Mutating a nanobody against a TIGR02444 family protein

The target, a TIGR02444 family protein from Gammaproteobacteria: MNLWEFSLSVYGKSGVPDACLTLQNSHGLDVNLVLFCLWLATDSRCLAGAEVEEAIALSNAWRQKMISPLRALRTEMKEWPSEESVSAFSRRTDFEELRNKVKAVELEAERWQQQMLTSLVGRSQTSEDNNLRGFSASLDLIAAQSKSCERAWNESIVFIADAHSDDFGKKVRSVLSPFQSNR

The starting nanobody: QVQLVESGGGSVQAGGSLRLSCAASGNTDSIYTMGWFRQAPGKEREGVAALLPLGGTTYYADSVKGRFTVSLDNAKNTVYLQMNSLKPEDTALYYCAADQFSPGRNWPDDDDYLYWGQGTQVTVSA

The predicted pose of the binder on its target:
Amino acid sequence: MNLWEFSLSVYGKSGVPDACLTLQNSHGLDVNLVLFCLWLATDSRCLAGAEVEEAIALSNAWRQKMISPLRALRTEMKEWPSEESVSAFSRRTDFEELRNKVKAVELEAERWQQQMLTSLVGRSQTSEDNNLRGFSASLDLIAAQSKSCERAWNESIVFIADAHSDDFGKKVRSVLSPFQSNR
Amino acid sequence: QVQLVESGGGSVQAGGSLRLSCAASGNTDSIYTMGWFRQAPGKEREGVAALLPLGGTTYYADSVKGRFTVSLDNAKNTVYLQMNSLKPEDTALYYCAADQFSPGRNWPDDDDYLYWGQGTQVTVSA
Repeated sequence: MNLWEFSLSVYGKSGVPDACLTLQNSHGLDVNLVLFCLWLATDSRCLAGAEVEEAIALSNAWRQKMISPLRALRTEMKEWPSEESVSAFSRRTDFEELRNKVKAVELEAERWQQQMLTSLVGRSQTSEDNNLRGFSASLDLIAAQSKSCERAWNESIVFIADAHSDDFGKKVRSVLSPFQSNR
Repeated sequence: QVQLVESGGGSVQAGGSLRLSCAASGNTDSIYTMGWFRQAPGKEREGVAALLPLGGTTYYADSVKGRFTVSLDNAKNTVYLQMNSLKPEDTALYYCAADQFSPGRNWPDDDDYLYWGQGTQVTVSA
């Protein structure tokens, strides 16, 4: 099961889309990076800290340079130019079709982020992570780039893990338990 | 490329029922969510109901919960919206929408859906 297939599998379970939105909108976490860490953890694997930092840097650069500008363009095309100004170029429906092509490119750029993460794993040495301490450390690195409260988002992570399997959910809950340091 | 065709719109009295259909064709294997949106004149388009993923969890706007039901016929690549206990405020142009999977995209945000039908009119008389 690759990262894309894993992501589809967990999103098929009730409440997972809402948990991912909570991670993104309330905690500022990159859902693709969270799913990437969970995916490696399902196979008892993790990346070294330097390689996790590389995954974060590649993802942030890709999002900043490609995805964000496309979204900003798509948003601007919703507000400007005026309907009358568009009529000077083409029909309004043709302009909306052009905006839809920008939306399609933005969506493809989101998929490319997962491909970049998968490629990084393919060219990296992964470590055994049976106790999921590597997974927890990876999440700490991801969270360090957001202003989120780690306590508040842990339950969303466990919820997604439970959607993969009961056994995996139990393992993730164990490593993210309330007895662990919040640092 | 995916094409969506809505049908089943029409005029009914308040308290009546309608069933909308949305048939998907083209590269339907790429579709992981389908939903219904509506737009009343002079209003913004709003989410009504969705399957996310297809064959999975159903989502509903609070204003239609308990009255509307979204369902899927996989054999026909068709999503239905059963609308019961219709009210005049349900009068709108109803759109079928579909999208490929992308983590972090949101129902009910219409800007997160790539494929759209042309819409079918529903009119509910007082």

The site is mostly helical, taking in target residues around W4 to L35 and R63 to E110, with a loop at K13 to G15. Numbering is sequential along each chain, not by antibody convention. All structures and outcomes here are model predictions, not experimental results. Each design mutates the incumbent, the best binder so far, and is compared with it.

1. In CDR3, F101 rests against target W4, S7, L8 and Y11, S102 grazes target L107 and E110, and Y113's backbone hydrogen-bonds to target K103. Is F101→W + S102→L + Y113→F predicted to bind worse? Yes, far worse. No reliable pose emerges; added bulk may crowd the site, but no single mutation can be blamed.

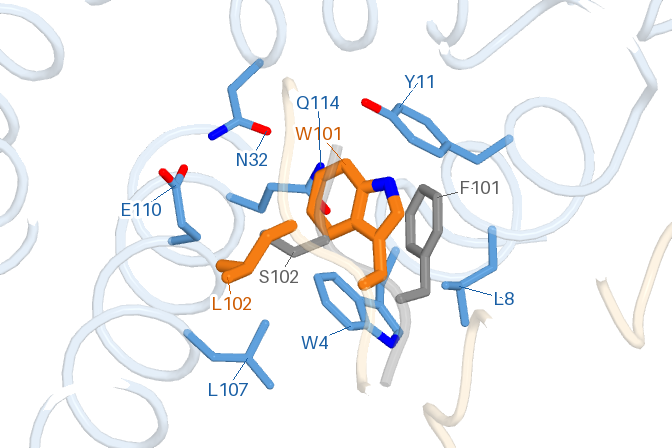
F101→W + S102→L near target W4, L8 and Y11, with old side chains gray, new ones orange and target residues blue. Dashes in these pictures mark polar contacts in a single prediction; the description keeps to bonds found in a majority of the models.

2. CDR2's Y59 brushes target G15, P17 and D18. In CDR3, R105 pairs with target E106 near R71 and R74, while L114 contacts target N100, K103 and A104. What would you expect from Y59→L + R105→Q + L114→K? Expect much weaker binding. The complex is uncertain, though removing a salt bridge and placing lysine beside target K103 could both hurt.

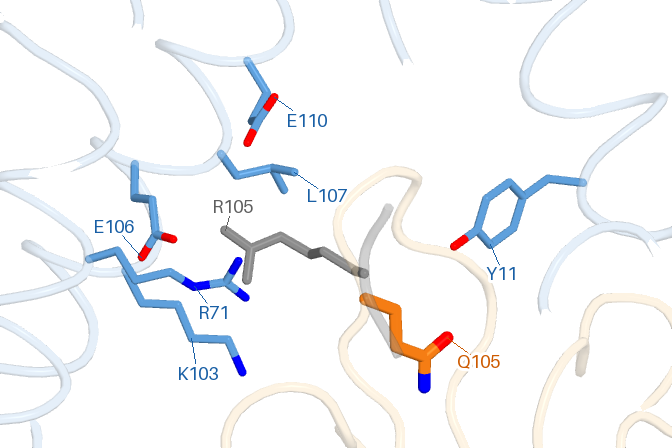
R105→Q with target R71, K103 and E106.

3. G55 in CDR2 has no lasting target contact. Is G55→Y likely to make the binder stickier? Yes, much stickier by prediction, and it becomes the incumbent. Tyrosine lies against target L8, S9 and G12, hydrogen-bonding to the L8 and S9 backbone. Binder Y32 also gains backbone partners in target L8 and G12. The ring probably covers helix surface that glycine left bare.

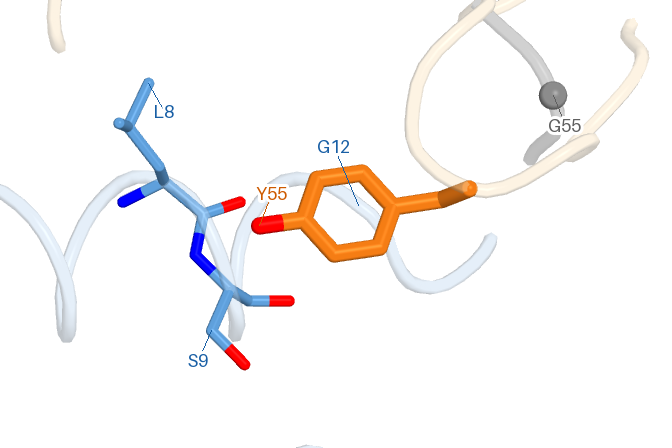
G55→Y with target L8, S9 and G12.

4. Besides those bonds, CDR1's Y32 leans on target L8 and Y11. Y59 now meets target S14, and CDR3's D110 skims target K78. What's the predicted verdict on Y32→R + Y59→E + D110→K? Strongly unfavorable, with no trustworthy pose. Losing aromatic packing and reversing a charge near lysine are plausible but unseparated causes.

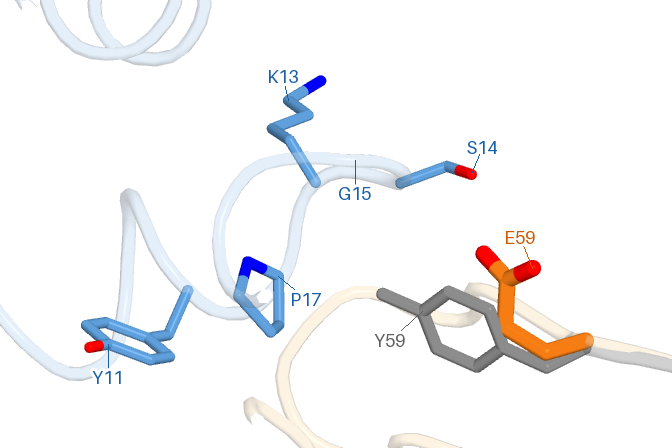
Y59→E with target S14, G15 and P17.

5. Q100 in CDR3 sits against target L107. Should Q100→E bind worse than the incumbent? Yes, it is computed to be worse. Glutamate keeps the same contact, so the contacts leave the loss unexplained.

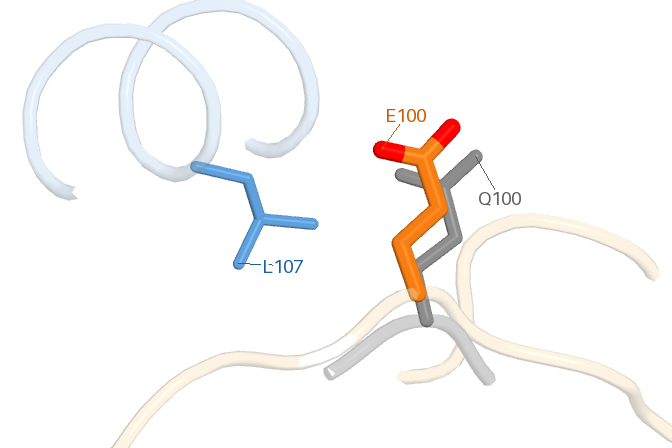
Q100→E with target L107.

6. The backbone of CDR3's G104 hydrogen-bonds to target Y11. Is G104→N predicted to bind worse? No, about equally, so the incumbent stays. Asparagine bonds to target E110 instead, apparently an even trade.

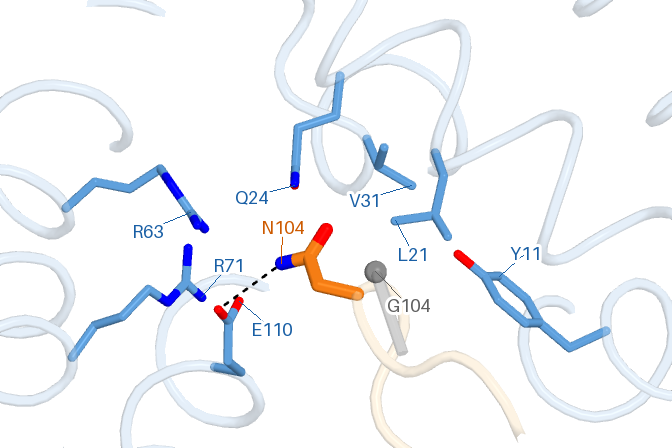
G104→N with target Y11, Q24 and E110.

7. F101 covers the patch around target W4 and L8, CDR3's P103 touches target Y11 and L35, and Y113 bonds to target K103. What would you expect from F101→E + P103→Y + Y113→F? Expect far weaker binding. The model cannot place this binder reliably. A carboxylate suits a greasy patch poorly, though the other mutations may contribute.

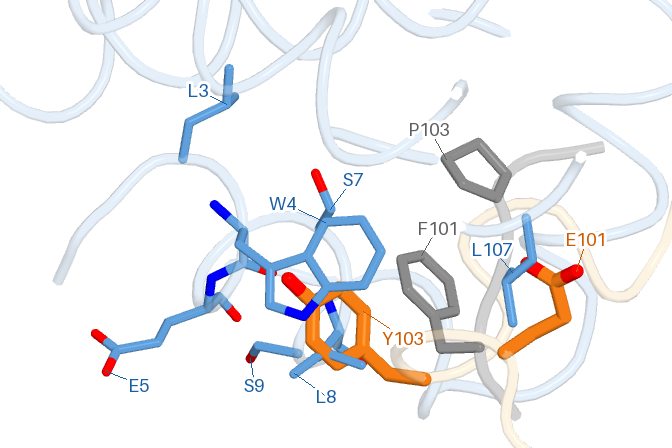
F101→E + P103→Y with target W4, L8 and L107.

8. F101 spans target W4, S7, L8 and Y11, G104 bonds to target Y11, and L114 meets target N100 and K103. Is F101→T + G104→A + L114→F likely to be stickier? No, it is predicted to be far less sticky. Threonine reaches only target W4 and L8, alanine hardly meets Y11, and phenylalanine keeps leucine's contacts while adding A104. Thinner packing around target Y11 may matter, but no mutation is isolated.

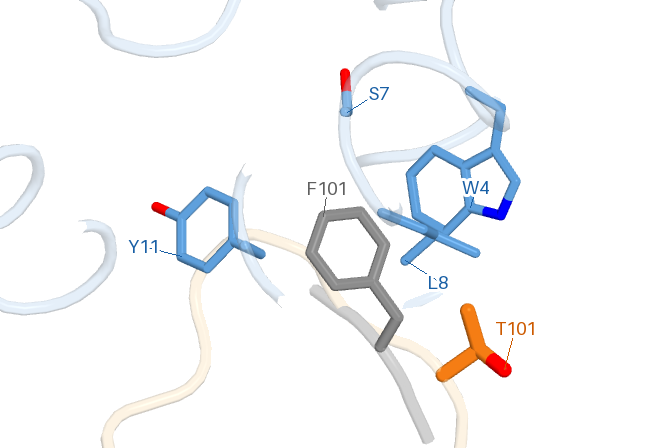
F101→T with target W4, S7, L8 and Y11.

9. Y113 contacts target K103 through its backbone. What's the predicted verdict on Y113→Q? Strongly unfavorable: no dependable pose remains. Glutamine has the same backbone, so that bond cannot explain it. The tyrosine may help shape CDR3.

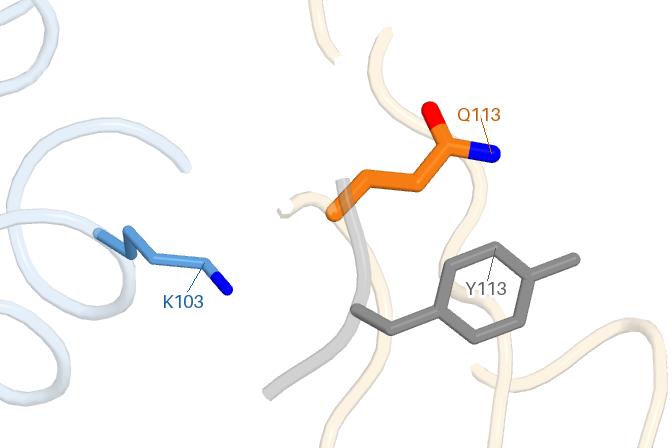
Y113→Q with target K103.

10. P103 nestles against target Y11 and L35. Should P103→S bind worse than the incumbent? No, it is modelled as about the same, and is not carried forward. Serine keeps target Y11 and hydrogen-bonds to N32, perhaps offsetting the lost L35 contact.

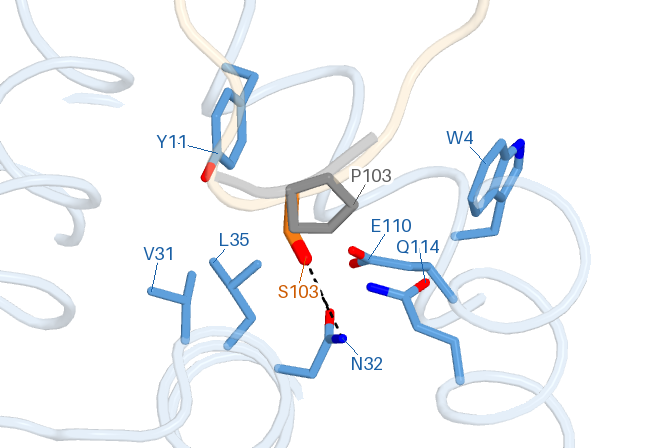
P103→S with target Y11, N32 and L35.

11. Y59 lies against S14 in the target's loop. Is Y59→H predicted to bind worse? Yes, worse. Histidine holds no consistent contact, and binder D111 stops packing against target K78. The smaller ring probably falls short of the loop.

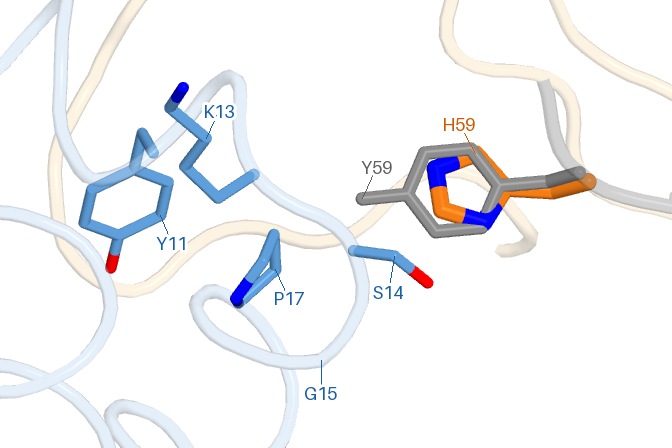
Y59→H with target S14, G15 and P17.

12. P103 occupies the space by target Y11 and L35. What would you expect from P103→K? Expect much weaker binding. Lysine gains a salt bridge to target E110 and a hydrogen bond to N32, but approaches the positive R63. Binder G104 loses its bond to target Y11, and Y59 leaves target S14. Since serine is tolerated, length and charge are likelier problems than losing proline.

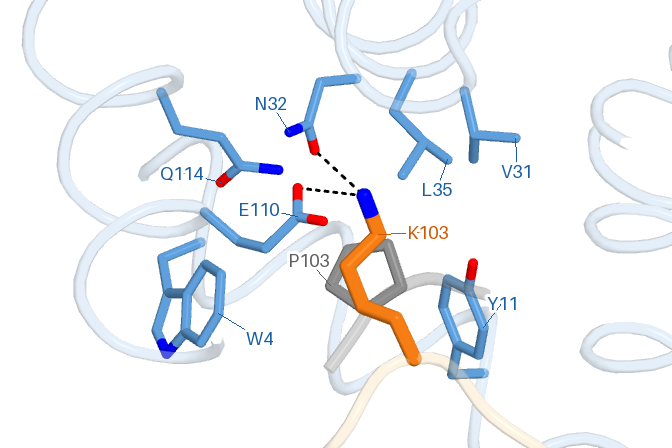
P103→K with target Y11, N32 and E110.

13. F101 and P103 both touch target Y11, while Y113 bonds to target K103. Is F101→L + P103→V + Y113→N likely to be stickier? No, far less sticky by prediction, with no credible pose. Design 9 suggests that losing Y113 could suffice, leaving the other mutations unjudged.

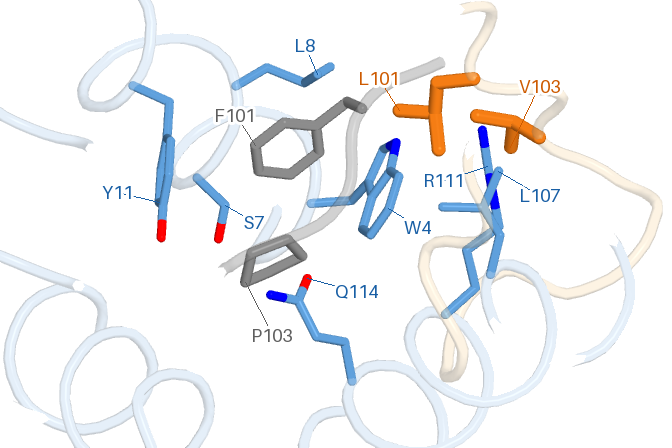
F101→L + P103→V with target W4, L8 and Y11.

14. CDR3's N106 touches target P17 and L21 and hydrogen-bonds to D18. What's the predicted verdict on N106→Y? Indifferent, so the incumbent stands. Tyrosine retains only target L21, where its larger surface may compensate for the lost contacts.

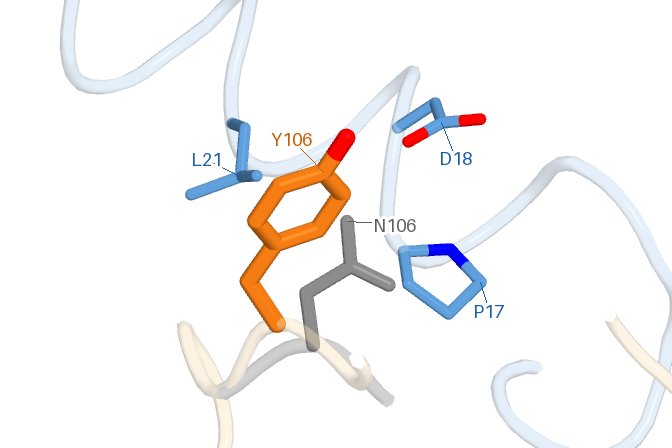
N106→Y with target P17, D18 and L21.

15. P103 meets target Y11 and L35, R105 now only grazes target Y11, P17, K103 and L107, and D110 brushes target K78. Should P103→R + R105→N + D110→T bind worse than the incumbent? Yes, it is predicted to be far worse, and its placement is uncertain. Arginine may repeat lysine's difficulty at 103, though it is not tested alone.

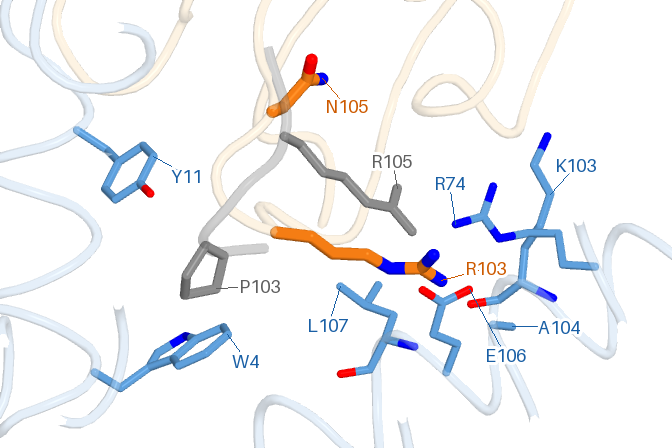
P103→R + R105→N with target W4, Y11 and L107.

16. Q100 touches target L107, G104 bonds to target Y11, and CDR3's P108 has no regular partner. Is Q100→E + G104→N + P108→R predicted to bind worse? No, far better, and all three mutations enter the incumbent. Glutamate keeps target L107, asparagine meets Q24 and bonds to E110, and arginine forms a salt bridge with D18. Binder Y59 shifts to target G15 and P17, and R105's backbone bonds to target Y11. Individually, Q100→E is worse and G104→N neutral, so the salt bridge is a tempting explanation, but the mutations may depend on each other.

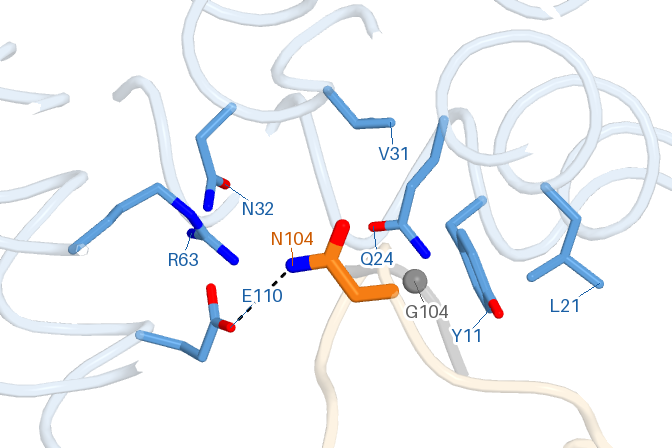
G104→N with target Y11, Q24 and E110.

17. Y32 bonds to the backbone of target L8 and G12, Y55 covers target L8, S9 and G12, and R108 pairs with target D18. What would you expect from Y32→F + Y55→R + R108→D? Expect far weaker binding. Phenylalanine still packs but lacks the hydroxyl for those bonds. Arginine bonds to target S9 but approaches the positive K13, and aspartate loses the salt bridge. Any of these could contribute.

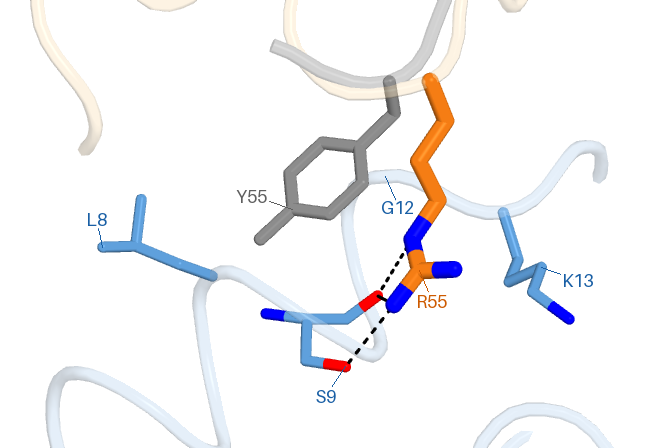
Y55→R with target L8, S9, G12 and K13.

The best overall is design 16, carrying G55→Y + Q100→E + G104→N + P108→R. It has a confidently modelled interface and is predicted to bind far better than the start.

Its sequence: QVQLVESGGGSVQAGGSLRLSCAASGNTDSIYTMGWFRQAPGKEREGVAALLPLYGTTYYADSVKGRFTVSLDNAKNTVYLQMNSLKPEDTALYYCAADEFSPNRNWRDDDDYLYWGQGTQVTVSA

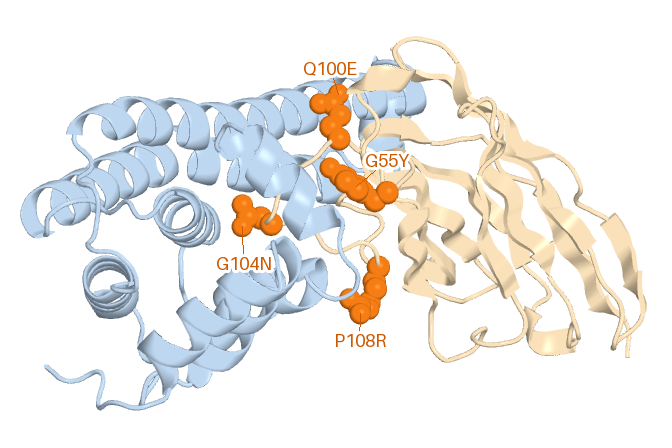
The final complex, with the target pale blue, the binder pale orange and side chains that differ from the start as orange spheres.

The predictions favor aromatic coverage of the target's N-terminal helix and loop. Binder Y55 has the clearest support, and tyrosine beats histidine at 59. Y32 supplies hydrogen bonds and F101 broad hydrophobic packing, although neither is mutated alone. Y113 is worth keeping, even though its contact uses only backbone.

They also favor a compact residue at binder 103, and R108 opposite target D18 in combination with E100 and N104. Binder D111, never mutated, pairs with target R74, R99 and K103, while L114 rests on target K103 and A104. Position 106 accepts asparagine or tyrosine. The models argue against lysine at 103, glutamine at 113 and Q100→E by itself, and against assuming that a new salt bridge pays for disturbed neighboring contacts.